The target is redox-active disulfide protein 2 from Haliscomenobacter: MEKENKAQITLLGIGSAKDQALKANLLAALEFLHMEVDVVEISNVNEILSYGISGIPALLLDEKVIFQKIVPSVEELCTALNELLQYRDTKQHH

The starting binder is a nanobody: QVQLVESGGGMVQPGGSLRLSCAASGFTLGYSLMSWVRRAPGKGPEWVSTIDDRVGSISYADSVKGRFTISRDNAKNTLYLQMNSLKPEDTALYYCARGDFDDDDGVDIHWGQGTQVTVSS

In silico complex, binder last:
């Protein structure tokens, strides 16, 4: 029950400067929001290709691609994370 | 603008062989990698094999090791996949993928349209 509602963020990247910037911005956003989510990093390019995405860095929430090819700002991440987690809660309550 | 065109798919009996080709065209600066990814009916993408120029390596999924061989002809800008000892579970749409790395500006991944491989009696 409780584990089914815990969000998981997946970072797809190969260690580039942009990949590192995405991770840094994500961690700052999570700290600002006081969010506790599972963050999984996938850096094996072959495994990344199995996601069928159009570019990296990429950020997924619960296997849904939220950002790809860009590094959103901390503010953009805060907005996206709040909206997506609020949507998950609404879907559960009704 | 990068374009990828796969060819060489077809119908073959179990135990048979096929050679897939992926002709790449266009111009991009930076480092690239080339891969084969397949999608079986009703399934998501499954990585098959990669040539990664960054580390000078070739890799294969466990399910194809010893049967498939990836190669690249840089003069022709063409990627190949030699498939031997084919099995019904190799039936899939096979895609060529190219990753173009620019000076840390990100990586664009380009996909071809795919070529169908069907392994059945």
């Amino acid at each position: 029950m409780e584990k089914e509602n815990k969000a998981q963020i997946t970072l797809l990247g190969i260690g580039s400067a942009k990949d590192q910037a995405l991770k840094a911005n994500l961690l700052a956003a999570l700290e600002f929001l006081h969010m506790e989510v599972d963050v999984v990093e996938i850096s094996n390019v072959n495994e990344i290709l199995s996601y069928g995405i159009s570019g990296i860095p990429a950020l997924l929430l619960d296997e849904k691609v939220i950002f790809q090819k860009i590094v959103p700002s901390v503010e953009e991440l805060c907005t996206a994370l709040n909206e997506l987690l609020q949507y998950r809660d609404t879907k559960q309550h009704h | 603008q990068v374009q990828l065109v796969e060819s060489g798919g077809g119908m073959v009996q179990p135990g048979g062989s096929l050679r897939l080709s992926c002709a790449a065209s266009g111009f991009t600066l930076g480092y690239s990698l080339m891969s084969w990814v397949r999608r079986a009916p009703g399934k998501g993408p499954e990585w098959v094999s990669t040539i990664d120029d960054r580390v000078g390596s070739i890799s294969y999924a466990d399910s194809v090791k010893g049967r498939f061989t990836i190669s690249r002809d840089n003069a022709k800008n063409t990627l190949y996949l030699q498939m031997n000892s084919l099995k019904p579970e190799d039936t899939a749409l096979y895609y060529c993928a190219r990753g173009d790395f620019d000076d840390d500006d990100g990586v664009d991944i380009h996909w071809g349209q795919g070529t169908q491989v069907t392994v059945s009696s």

All structures and binding changes described here are computed predictions, not measurements.

Q: What happens when we edit Ile109 to Met in the binder's CDR3?

A: The design ranks far worse. Ile109 nestles against the target's Leu49, Ile53, Ser54 and Gly55, and its backbone hydrogen-bonds to that of Ser54. With Met, no reliable binding arrangement emerges. Both side chains are hydrophobic, so isoleucine's compact, branched shape probably matters. The starting nanobody remains the baseline, which changes only when a design ranks better.

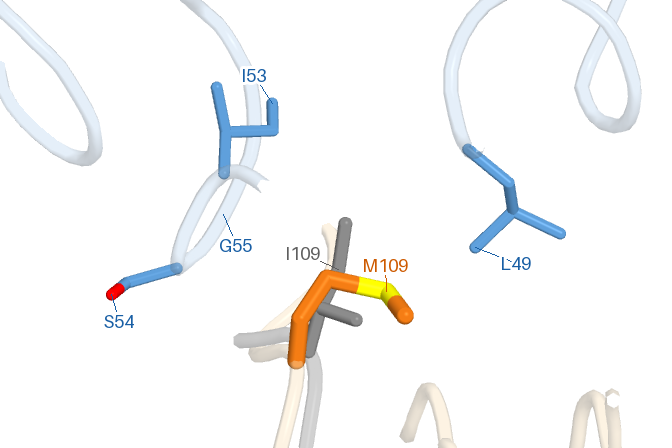
Ile109 to Met, with the old side chain in gray, the new one in orange and the target's Leu49, Ile53, Ser54 and Gly55 in blue. Only one of the repeated predictions is pictured each time, with dashes for its possible hydrogen bonds; the discussion ignores those that don't recur across predictions.

Q: How does Ser35 to Asp, in CDR1, fare?

A: Predicted affinity is far lower. Ser35 only grazes the target's Leu49, and the Asp design cannot be placed with confidence. Burying a charge beside a hydrophobic residue is a plausible cost.

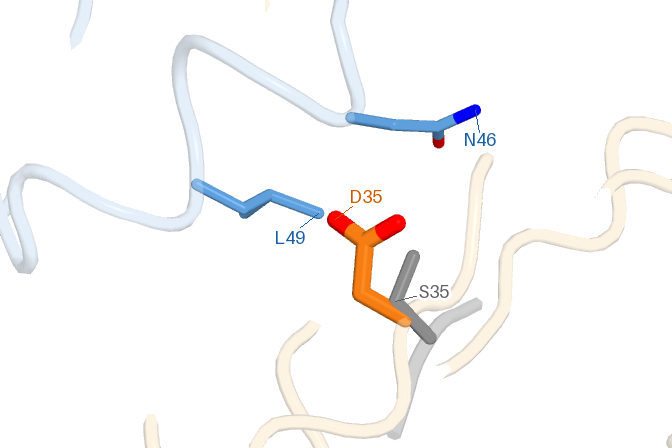
Ser35 to Asp, with the target's Asn46 and Leu49.

Q: What about Arg54 to Ile in CDR2?

A: It ranks about the same. The binder's Arg54 brushes the target's Ile14, while Ile makes no lasting contact. Elsewhere, binder Asp105 shifts its backbone hydrogen bond from target Lys18 to Ser16. The arginine seems to contribute little.

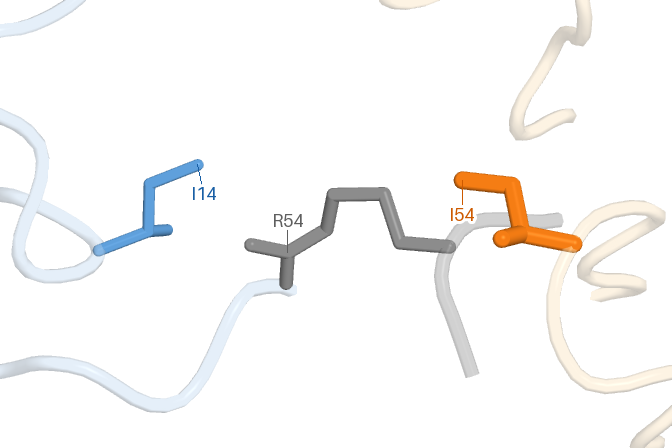
Arg54 to Ile, with the target's Ile14.

Q: Does Ser59 to Thr, also in CDR2, make a difference?

A: The predicted effect is neutral. Both side chains carry a hydroxyl, and both hydrogen-bond to the target's Asn46, so the extra methyl group appears to be tolerated.

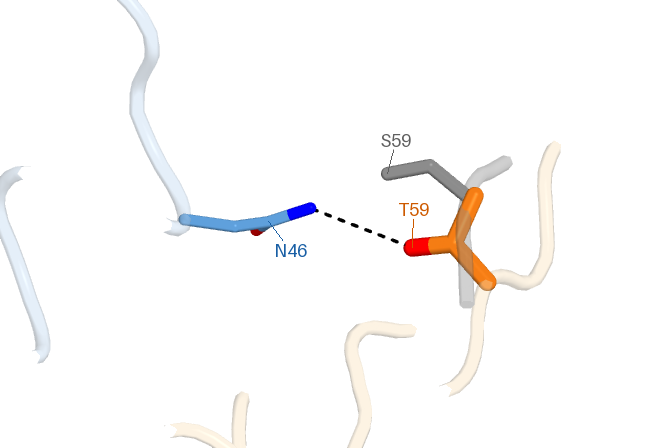
Ser59 to Thr, beside the target's Asn46.

Q: What does Ile109 to Gln do?

A: This design is expected to be a much weaker binder. Its position on the target is uncertain, whereas Ile sits against target Leu49 and the Ile53 to Gly55 stretch. A polar amide may suit that patch poorly, but nonpolar Met also ranks far worse, which points to shape: both replacements are longer and lack isoleucine's branch near the backbone.

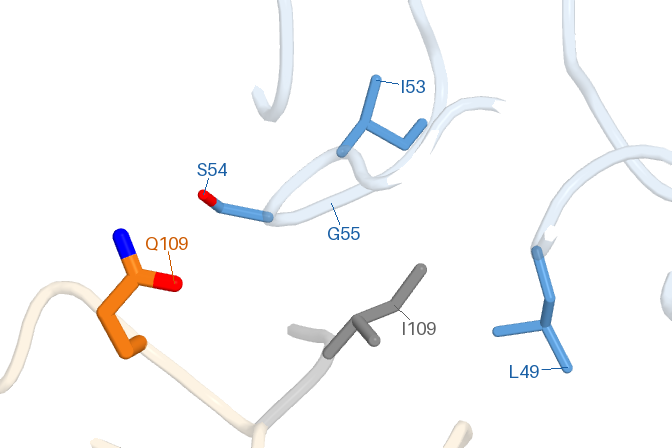
Ile109 to Gln, with the target's Leu49, Ile53, Ser54 and Gly55.

Q: And Asp104 to Glu in CDR3?

A: Predicted affinity is essentially unchanged. Either acid only skims the target's Lys18, despite glutamate's longer reach. Binder Phe101 picks up contact with target Ile56, without evident benefit.

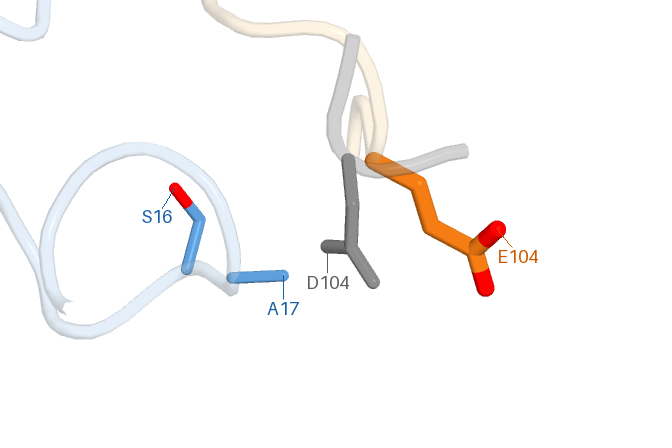
Asp104 to Glu, with the target's Ser16 and Ala17.

Q: How does Ser35 to Ile compare with the baseline?

A: It ranks far worse. Serine's light touch on target Leu49 gives way to a complex that cannot be modelled reliably. Since charged Asp and hydrophobic Ile both do badly here, the simplest inference is that there is room only for a small side chain.

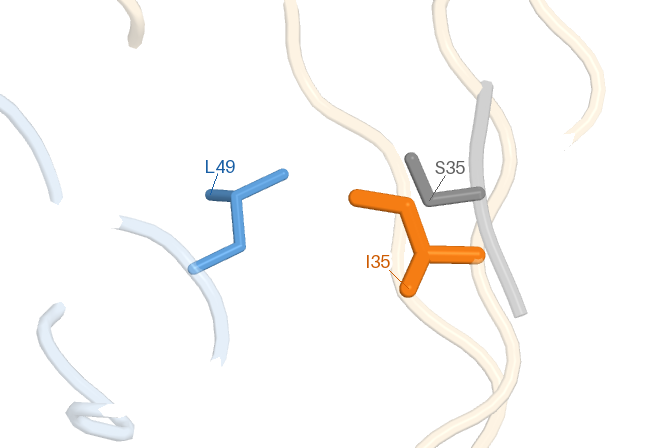
Ser35 to Ile, beside the target's Leu49.

Q: What comes of Ala97 to Arg, at the base of CDR3?

A: The edit is predicted to destabilize the complex severely. Ala97 lies just within reach of the target's Leu49, and with Arg there is no dependable binding geometry. A long, charged side chain probably crowds this hydrophobic area.

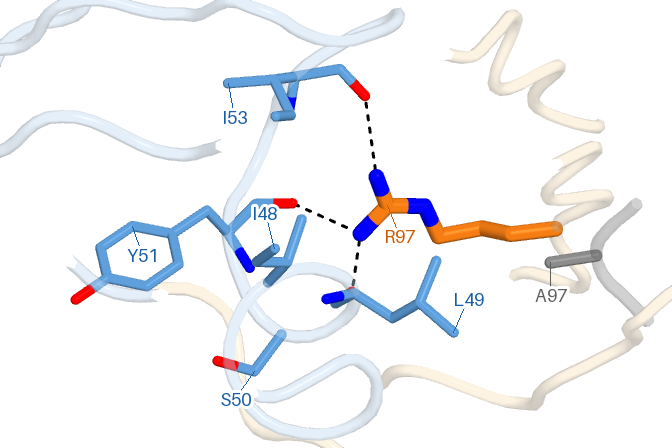
Ala97 to Arg, with the target's Ile48, Leu49, Ser50, Tyr51 and Ile53.

Q: What if we edit Val107 to Thr in CDR3?

A: The design ranks level with the baseline. Thr has nearly the shape of Val, and it keeps both the packing against target Ile56 and the hydrogen bond between their backbones, which may explain the tolerance. Binder Phe101 also gains contact with Ile56.

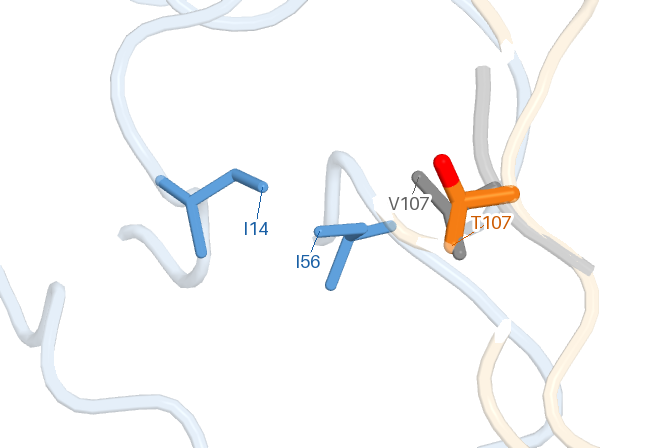
Val107 to Thr, with the target's Ile14 and Ile56.

Q: What is the effect of Phe101 to Gly in CDR3?

A: The predicted effect is strongly negative. The Phe ring rests on the target's Ile14, while Gly holds no consistent contact. Losing that hydrophobic packing is the likely cause, and glycine may also loosen the loop.

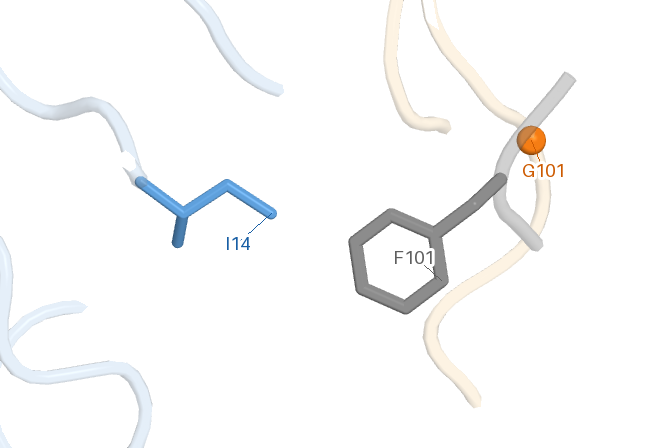
Phe101 to Gly, with the target's Ile14.

Q: How about Asp108 to Tyr, further along CDR3?

A: Predicted affinity is lower. Asp108 makes glancing contact with the target's Ser54 and Lys69, whereas Tyr leans directly on Lys69. The added packing may not repay the loss of a negative charge near that lysine.

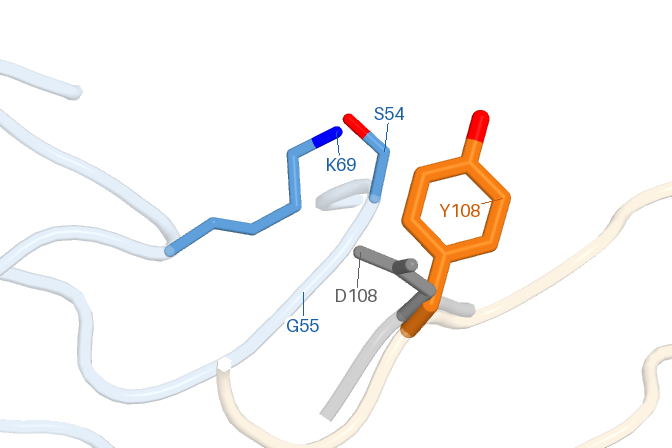
Asp108 to Tyr, with the target's Ser54, Gly55 and Lys69.

Q: Where does Thr28 to Ile, in CDR1, rank?

A: About even with the baseline. Neither residue keeps contact with the target, so the extra hydrophobic surface presumably has nothing to engage.

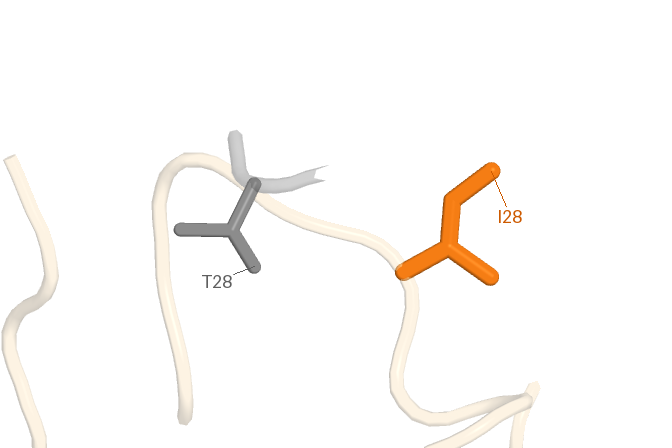
Thr28 to Ile, with no target residue near enough to draw.

Q: What happens with Asp105 to Gly in CDR3?

A: The design ranks better and becomes the new baseline. The backbone hydrogen bond at this position moves from target Lys18 to Ser16. Meanwhile, binder Asp104 forms a salt bridge with Lys18, and binder Ile109 gains packing against target Ile56.

The same hydrogen-bond switch accompanies the neutral Arg54 to Ile edit, so it is unlikely to explain the gain alone. Glycine's flexibility may let the loop settle with Asp104 facing the lysine.

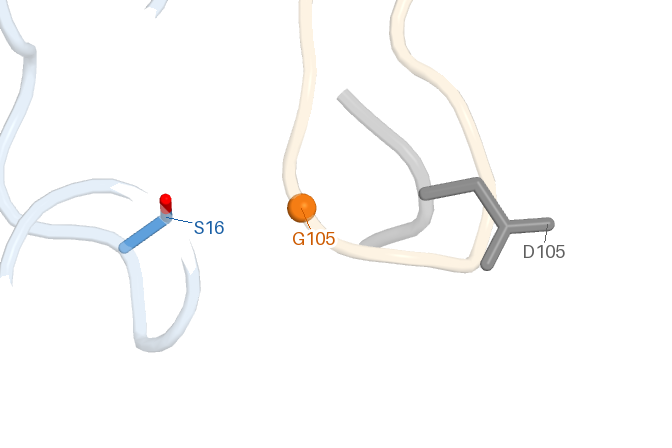
Asp105 to Gly, with the target's Ser16.

Q: With Gly105 in place, what does Ile58 to Thr in CDR2 do?

A: This design is expected to be a weaker binder, so Ile58 stays. Neither residue engages the target, though binder Ile109 loses its contact with target Ile56. The contacts offer no direct explanation, and the effect may run through the nanobody's own fold.

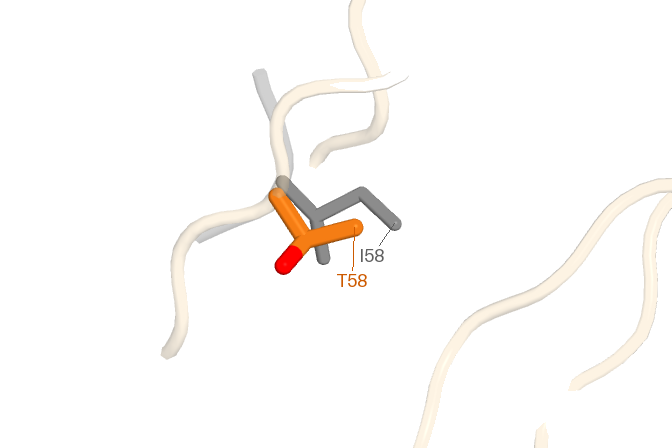
Ile58 to Thr, with no target residue near enough to draw.

Q: How does Gly99 to Val, in CDR3, turn out?

A: It is predicted to stabilize the complex, and Val99 joins Gly105 in the baseline. Gly99 has no sustained contact, while Val reaches the target's Val45 and Leu49. It probably fills a gap against this hydrophobic helix face. Binder Ile109 again loses contact with target Ile56, suggesting that this contact is dispensable.

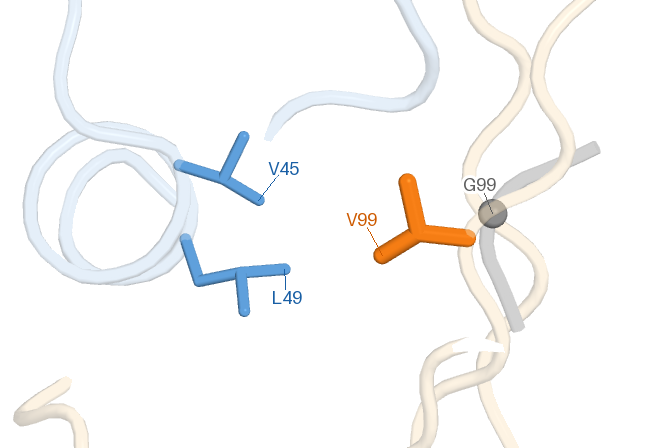
Gly99 to Val, with the target's Val45 and Leu49.

Q: What about the neighbouring edit, Asp100 to Tyr?

A: Predicted affinity stays about the same, and Asp is kept. Neither side chain settles against the target, which may be why such a large chemical change matters so little.

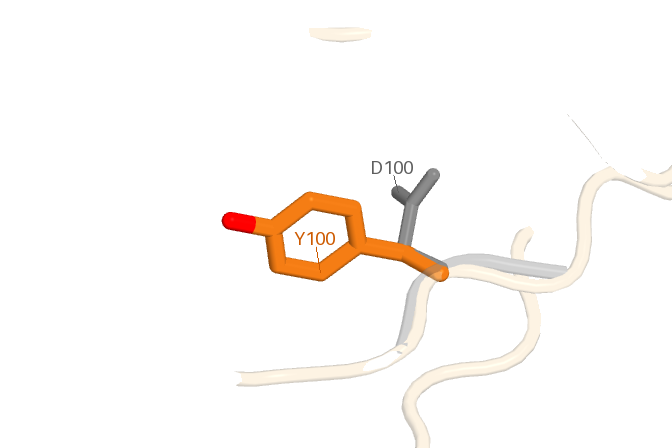
Asp100 to Tyr, with no target residue near enough to draw.

Q: What does Gly106 to Thr do in CDR3?

A: The predicted effect is neutral, so Gly stays. Gly106 lightly brushes the target's Lys18 and Ile56, while Thr rests against Lys18. The contacts do not show why that closer fit brings no gain.

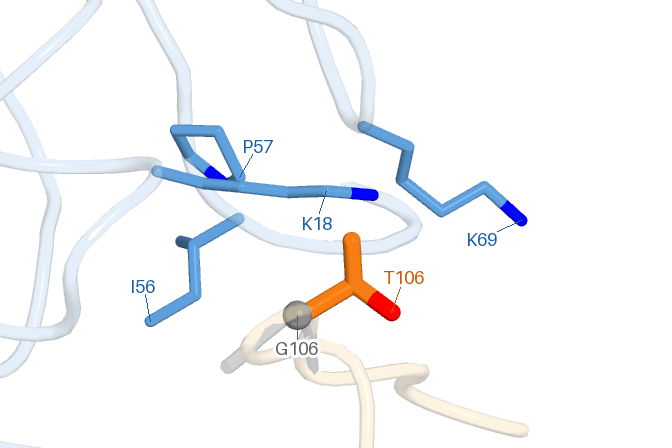
Gly106 to Thr, with the target's Lys18, Ile56, Pro57 and Lys69.

The best design combines Asp105 to Gly with Gly99 to Val. It ranks far better than the starting nanobody, and its interface is predicted with confidence.

Its sequence is: QVQLVESGGGMVQPGGSLRLSCAASGFTLGYSLMSWVRRAPGKGPEWVSTIDDRVGSISYADSVKGRFTISRDNAKNTLYLQMNSLKPEDTALYYCARVDFDDDGGVDIHWGQGTQVTVSS

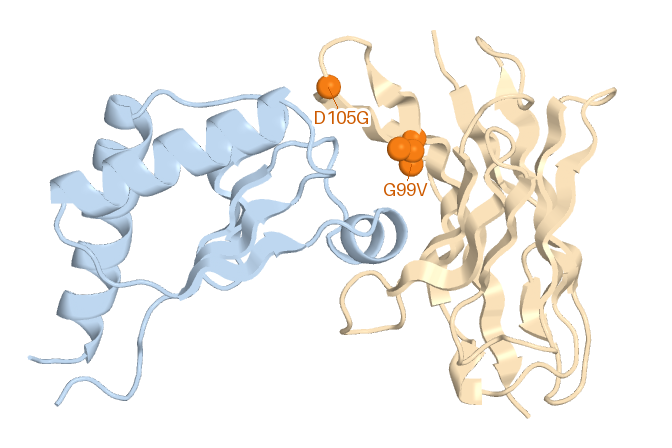
The final complex, with the target in pale blue, the binder in pale orange and the edits Gly99 to Val and Asp105 to Gly marked by orange spheres.

So what does this target want from a binder? The predictions favor well-fitted hydrophobic side chains over its Val45 and Leu49 helix face and the nearby loops. On the binder, that means branched Ile at 109, Val at 99 and the Phe101 ring, which lies against target Ile14 and Val45 in the final model. Binder Leu33 and framework Pro45 and Trp111 add packing, though no edit tests them.

Polar contacts complete the modelled interface. Binder Trp47, Thr50 and Ser59 hydrogen-bond to target Asn46, with Thr serving equally well at 59. The backbones of binder residues 107 and 109 pair with target Ile56 and Ser54, and either Val or Thr suits 107. The predictions also favor Gly at binder position 105, along with acidic residues at 104 and 108, which form salt bridges with target Lys18 and Lys69 in the final design.

They argue against enlarging the binder's Ser35 or Ala97 beside target Leu49, replacing Ile109 with a longer, flexible side chain, or stripping the ring from Phe101. Less severely, they disfavor Tyr at 108 and Thr at 58. Added bulk is favored where it appears to fill open space against the target's hydrophobic surface, as Val99 does.